Engineer: The target is a DUF5675 domain-containing protein from a marine sediment metagenome. Its site mixes greasy loop residues with arginines, lysines and a few acids, so a binder has to cover nonpolar surface while accommodating charges close by. We start from a helical minibinder of 64 residues.

Target: MKTPVLNRDPSTDTETMGSLTFDGVSIFTVERPWVPTDPGGMPFESCVPAGRYRLVPYVRGNGDAVRALVNPGLGVYFRKADRTRDVGRYKILIHAGNWVTDVVGCIAPGYGRTTSAAGPMVTDSRKAMKLLMNWLGDDEAEILIRDEE

Starting binder: LSELLERAQELLRELNDPKVYELFRQVMRHIAKYGDDAREAIEMFIEYLLIKQRQQERRRRRRQ

A model of the two together, with the target as the first chain:
């Protein structure tokens, strides 16, 4: 079982930066702030709750191969129809994006981190995605998401 | 799809919150860029708008 570990920095009002560690390497991440709603966090405004998620293969409409986060116990589902009470998040992906506005509740990795006039961001997200997806291959995987204390 | 968009736009107008409207624009741009299912995304955004509407109503009632 392959298990990348995402260590989140404390959320600001605008974003949640972090680091993703796998195969002995660390890269950066950007997500939305944590905005609590039970379950799963506020749609679009929030990252997903900290915890352990299955990483399920998913292909986007544009053909991109990515991974979806799934843990029904945390209110995060693979697809809309899986939700038991029509509440919770679905299609929460790890996908390419450099800015927090590129991720509407998902996780975007990057090789680098920089600060723009609009705030912190990641860089080279497509290369970071390629590194992660190549390492994952077709293997079963989970992600462990941890908040900083 | 046009019915869902009309409903979303009505809710956006009622909320009258620039931050929520900007988020809607980001979601629409996201659909176009990545080829996501537009119906599904707009349905989820309407769920979000209903949450925001209930929050706004609760704030209004506390002030009264």

Analyst: Every structure here is a model, so each effect on binding is a prediction, not a measurement. Changes always refer to the binder, whose second and third helices face the site.

Engineer: The first trial is Y34E with I51M. Y34 lies against target R60 and hydrogen-bonds to the backbone at N62 and A96, while I51 rests on target M42 and P43. What happens?

Analyst: Computed binding stays about level, so the starting design remains the current lead. E34 forms a salt bridge with target R60 but drops the A96 bond, and M51 covers the same residues as isoleucine. Gains and losses may cancel.

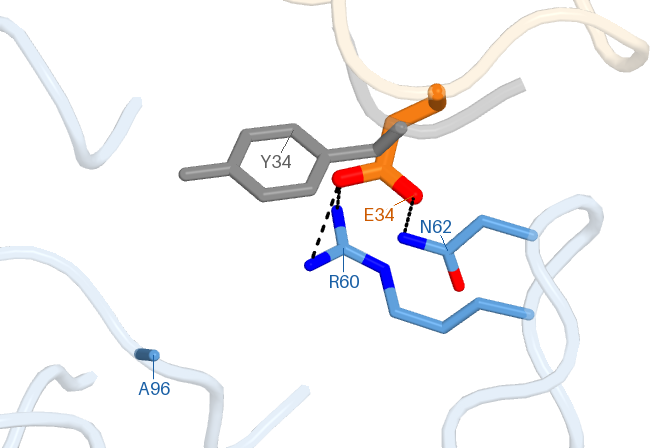
Y34E beside target R60, N62 and A96, with the old side chain gray, the new one orange and target residues blue. These views use one predicted model apiece and draw its polar contacts as dashes; only those that persist from model to model count as bonds in the text.

Engineer: Next are A41G, E43K and E47R. A41 only grazes target F44, while E43 and E47 pair with target K80 and R83 respectively.

Analyst: Predicted affinity decreases. Both salt bridges disappear, and R47 puts a positive charge near target R83. This basic patch probably prefers acidic partners, though glycine may also loosen the helix.

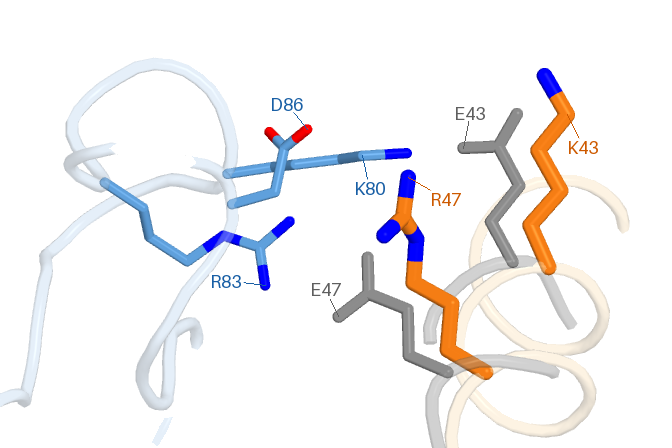
E47R and E43K with target K80, R83 and D86.

Engineer: What about Q26E, F45W, E47I and I51V? Q26 hydrogen-bonds to target R32 and touches T101, F45 meets target F44, E47 pairs with target R83, and I51 sits on target M42 and P43.

Analyst: That design comes out far behind in the prediction. It has no reliable bound arrangement, so there are no new contacts to read. Isoleucine cannot keep the salt bridge, but any of the changes could contribute.

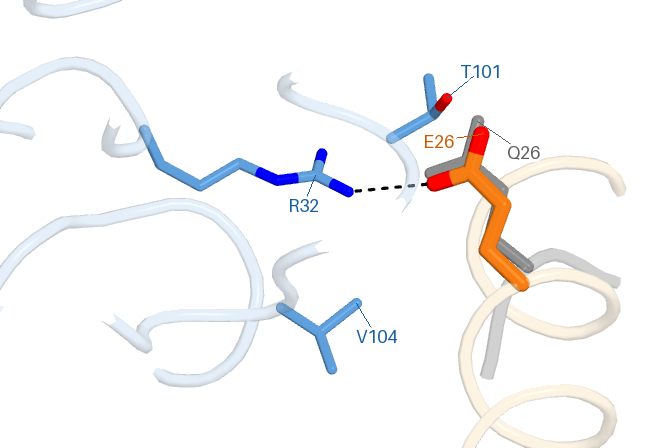
Q26E with target R32, T101 and V104.

Engineer: Now R29K, H30R, Y34E and M44A. R29 has no stable partner. H30 hydrogen-bonds to target R60 and the D102 backbone and touches V104. Y34 lies on target R60, and M44 on target P43, F44 and Y90.

Analyst: Computed binding goes up, and this becomes the current lead. R30 keeps the D102 bond and lies along target D102 and V104. It sits near the like-charged target R60, but E34 bridges to that arginine, perhaps offsetting the repulsion. A44 retains contact with target F44, and binder E47 now reaches target K80 too. Y34E made no clear difference earlier, so the gain may need the combination.

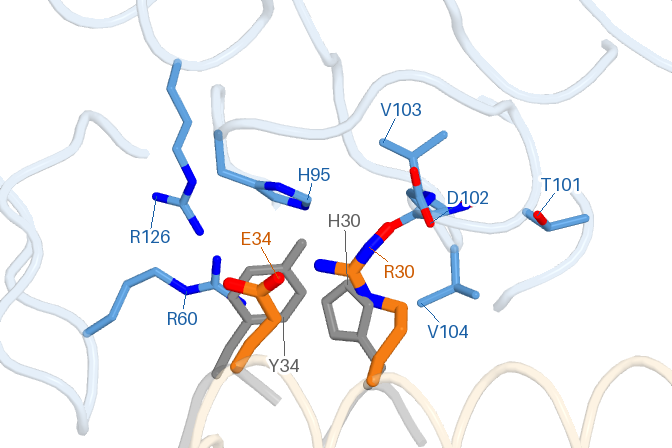
Y34E and H30R with target R60, D102 and V104.

Engineer: From there, take L23N, A44L and E47R. L23 and A44 both touch target F44, and E47 bridges target K80 and R83.

Analyst: Predicted affinity falls steeply, and the model finds no convincing placement. Plausibly, asparagine is too polar for the phenylalanine ring and arginine is repelled by the basic pair, but their effects can't be separated from the leucine's.

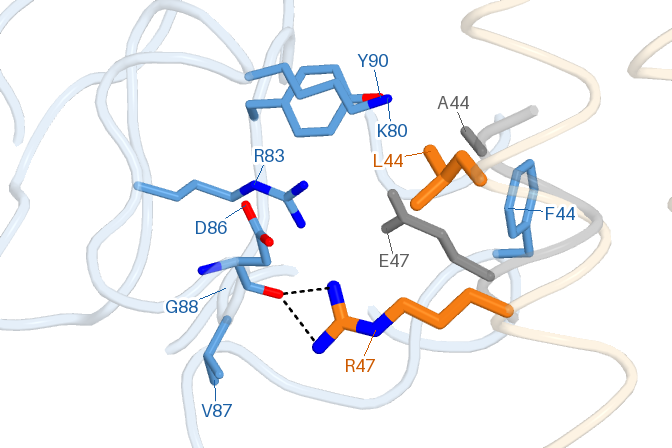
E47R and A44L with target F44, K80, R83 and Y90.

Engineer: And E40R with F45V? E40 forms a salt bridge with target K91, and F45 leans on target F44.

Analyst: The design is predicted to bind much more weakly. R40 finds no lasting partner, while V45 still reaches target F44. The lost charge pair is the visible suspect, although valine is also smaller and less suited to a helix.

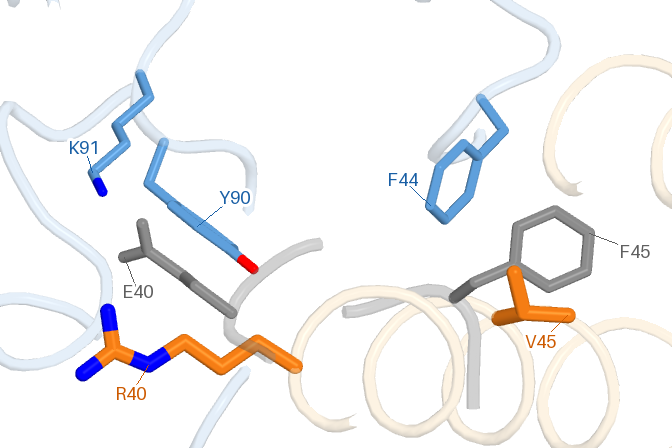
E40R and F45V with target F44, Y90 and K91.

Engineer: The next trial has L23Y, R30K, A44M and K52N. L23 and A44 contact target F44, R30 holds target D102 and V104, and K52 pairs with target E45.

Analyst: Computed binding goes down sharply. Y23 spreads over target R32, F44 and E45, M44 adds target Y90, and K30 keeps the backbone bond, so extra contact doesn't guarantee a gain. N52 loses the salt bridge, which may matter, though binder K19 picks up target E45. The contacts don't fully explain the drop.

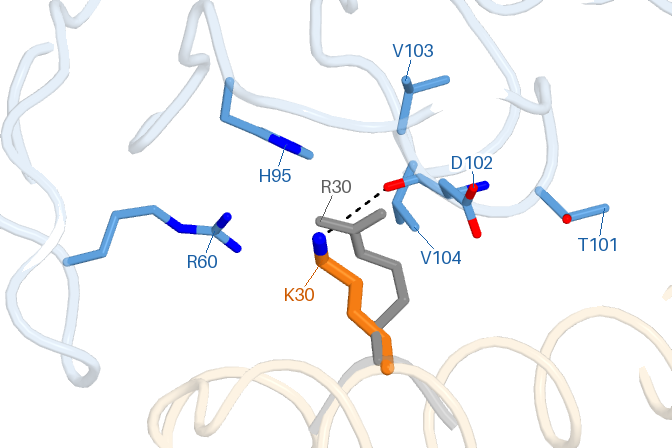
R30K with target R60, D102 and V104.

Engineer: How do L23V and Q26G fare? L23 sits against target F44, and Q26 bonds to target R32 and touches T101.

Analyst: They come out ahead in the prediction and join the current lead. V23 still meets target F44, while G26 hardly touches anything. Binder E22 now pairs with target R32, and binder K19 rests on target E45, though binder F45 eases off target F44. Smaller side chains may let the second helix settle differently.

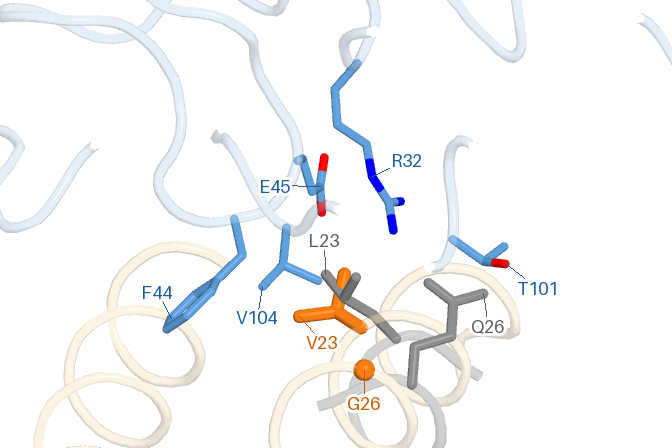
L23V and Q26G with target R32, F44, E45 and T101.

Engineer: Then A32V, Q55M and R60N. Binder A32 and R60 make no regular contact, and Q55 just brushes target M42.

Analyst: Predicted affinity is essentially unchanged, and the current lead stands. M55 packs against target M42, but that contact at the rim seems to add little. The other two stay off the target.

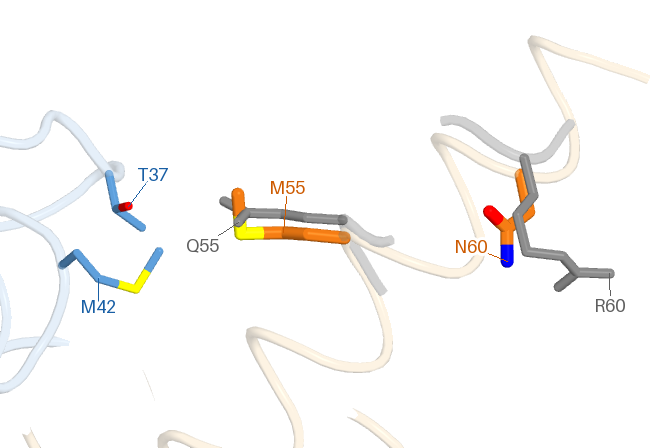
Q55M and R60N with target T37 and M42.

Engineer: Suppose R60N comes with F45H instead. Binder R60 has no partner, and F45 now only skims target F44.

Analyst: This one is predicted to bind more weakly. H45 skims that ring too, so the contacts offer no explanation. Since R60N just appeared in a neutral trial, histidine is the likelier cause, perhaps because a more polar ring supports the binder's own packing less well.

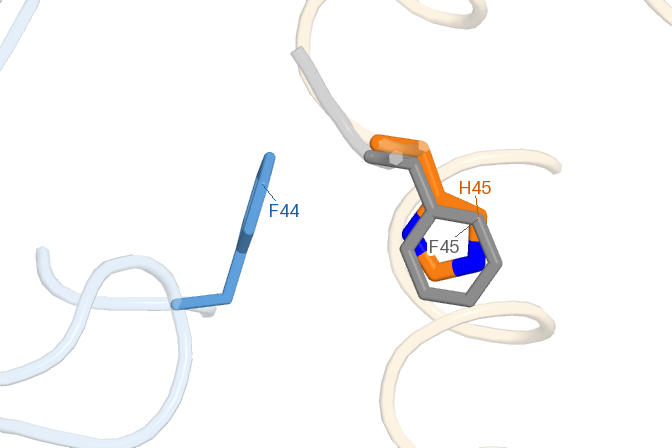
F45H beside target F44.

Engineer: What of K33N and E47R? K33 lightly touches target N62, and E47 pairs with target K80 and R83.

Analyst: They land far behind in the prediction. N33 makes the same faint contact, but R47 loses both bridges, and binder D36 lets go of target R60. Every design with E47R has fallen behind, which suggests an acid belongs here, though that change never comes alone.

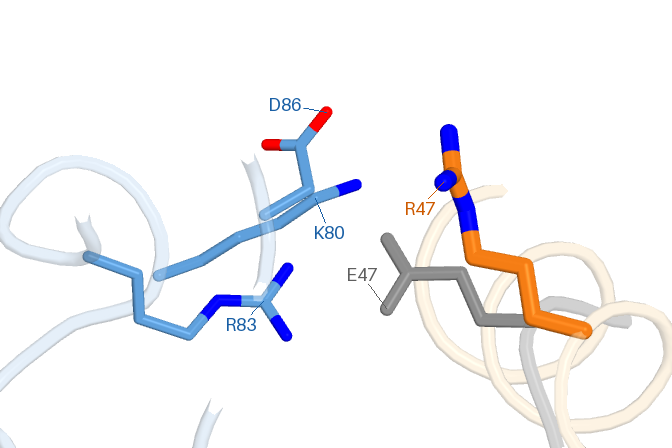
E47R with target K80, R83 and D86.

Engineer: Next come K33V, A41M and R58A. K33 grazes target N62, while binder A41 and R58 have no consistent contact.

Analyst: Predicted affinity increases, making this the current lead. The new side chains do little directly: V33 brushes target N62, and M41 brushes target F44 and K91. Elsewhere, hydrogen bonds involving backbone atoms link binder R30, G35 and E40 to target K91, G61 and Y90 respectively. The binder may be seated better, but no single change can take the credit.

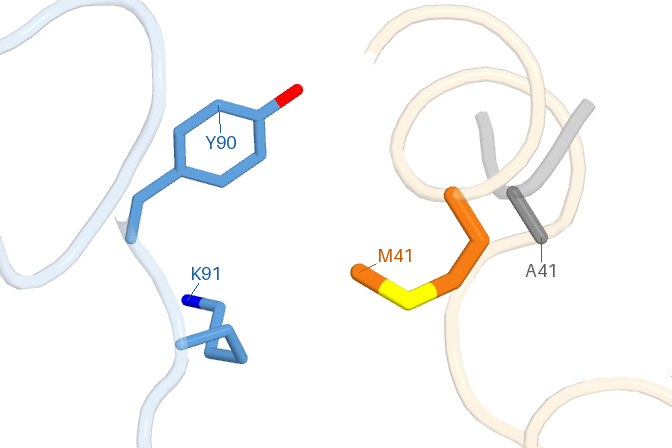
A41M with target Y90 and K91.

Engineer: Consider R30Y, E43M, A44R and Y48L. R30 bonds to the target K91 backbone, E43 pairs with target K80, and A44 nestles against target F44 and Y90. Y48 covers target M42 through E45 and hydrogen-bonds to E45.

Analyst: Computed binding drops a long way. Y30 keeps the backbone bond, but M43 loses the salt bridge, R44 approaches the positive target R83, and L48 gives up target P43, F44 and the hydrogen bond. Poorer charge matching and thinner cover of the greasy loop probably both contribute.

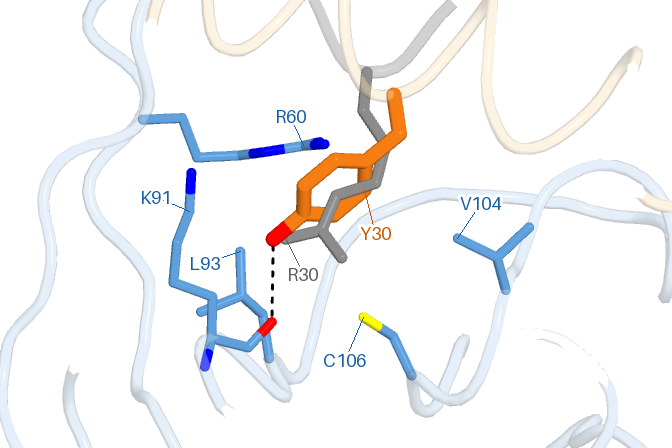
R30Y with target R60, K91 and V104.

Engineer: And E22G, E34Q, E40R and E47D? E22 pairs with target R32, E34 with target R60, and E47 with target K80 and R83. E40 hydrogen-bonds with target K80 and Y90 through backbone atoms.

Analyst: Predicted affinity decreases greatly. G22 loses contact, Q34 trades its salt bridge for a hydrogen bond, and R40 faces the like charge of target K91. The shorter D47 reaches target K80 but not R83. Weakening so many acidic contacts at once likely costs a lot on this basic surface.

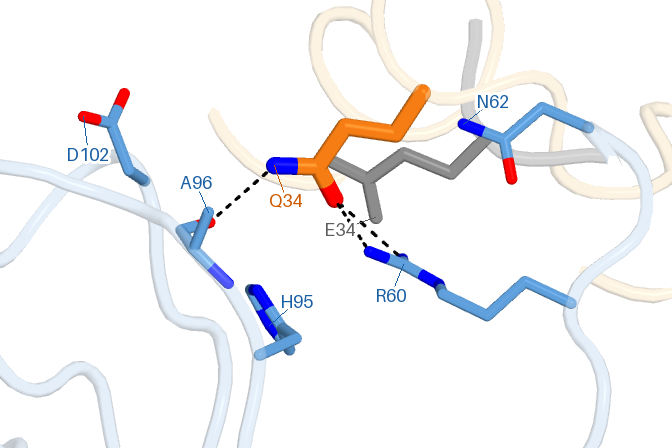
E34Q with target R60, N62 and A96.

Engineer: Now R30Q, V33K, E34Y and A44M. R30 touches target K91 and V104, V33 grazes target N62, E34 bridges to target R60, and A44 meets target F44 and Y90.

Analyst: The prediction puts it behind. Q30 hydrogen-bonds to target R60 and the D102 backbone, and K33 still grazes target N62. Y34 lacks the salt bridge, and although M44 packs where alanine did, the backbone bonds to target G61 and Y90 vanish. Losing that close fit may be the cost.

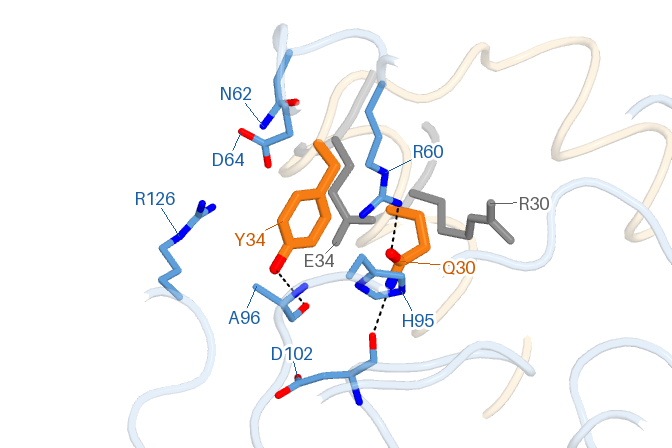
E34Y and R30Q with target R60, N62 and D102.

Engineer: What do K29E and E40R do? K29 now pairs with target D102, and E40 lies on target Y90 and bonds to the K80 backbone.

Analyst: Computed binding goes down heavily. E29 sets an acid beside target D102, R40 makes only glancing contact with target Y90 and K91, and several backbone bonds are lost. Both reversals appear to work against the local charge, so a more acidic binder isn't automatically favored.

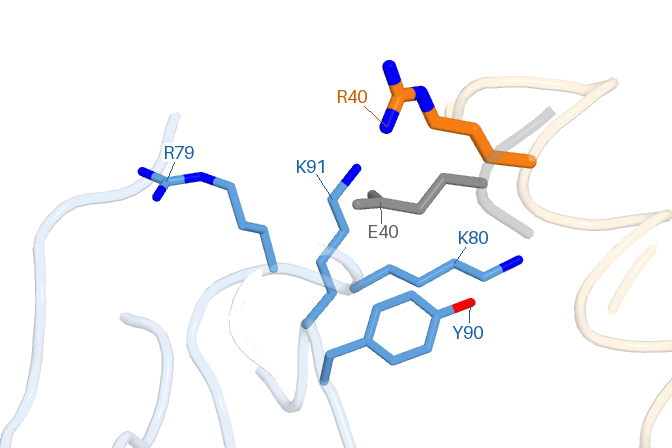
E40R with target K80, Y90 and K91.

Engineer: Then there are L5M and E10A, in the first helix, where neither residue contacts the target.

Analyst: Predicted affinity holds roughly steady, and the current lead is kept. The new residues also stay clear of the target, which probably explains it.

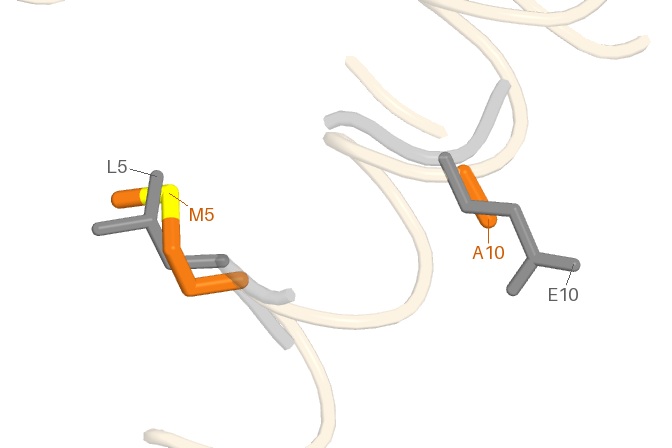
L5M and E10A, with no target residue close enough to draw.

Engineer: Which design is best overall?

Analyst: The one from trial 12, which is predicted to bind far more tightly than the start, with a confidently modelled interface. It carries L23V, Q26G, R29K, H30R, K33V, Y34E, A41M, M44A and R58A.

Final binder: LSELLERAQELLRELNDPKVYEVFRGVMKRIAVEGDDAREMIEAFIEYLLIKQRQQEARRRRRQ

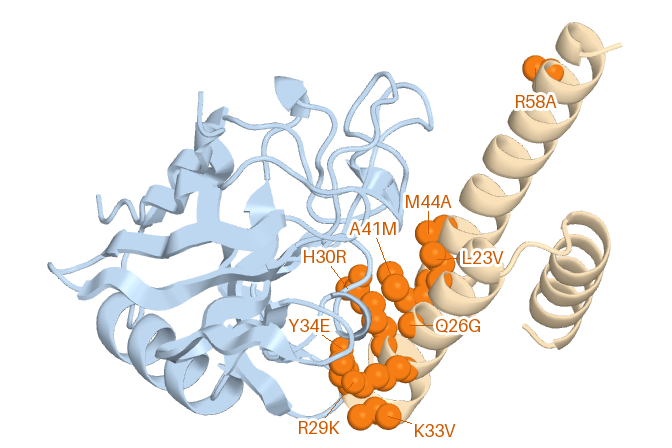
The final complex, with the target pale blue, the binder pale orange and side chains that differ from the start as orange spheres.

Engineer: So what does this target want?

Analyst: The predictions favor a nonpolar center ringed by matched charges, though most changes came in groups. Binder V23, V27, A44 and F45 surround target F44, while Y48 and I51 cover target M42 and P43. Small residues suit binder positions 23, 26 and 44, and aromatic ones 45 and 48.

They favor acids at binder 22 for target R32, at 34 and 36 for target R60, and at 43 and 47 for target K80 and R83, plus glutamate at 40 beside target Y90 and K91. Lysines at binder 29 and 52 meet target D102 and E45, and binder R30 reaches the target K91 backbone.

They disfavor positive charge at binder 40, 43, 44 or 47, an acid at 29, and polar replacements around target F44.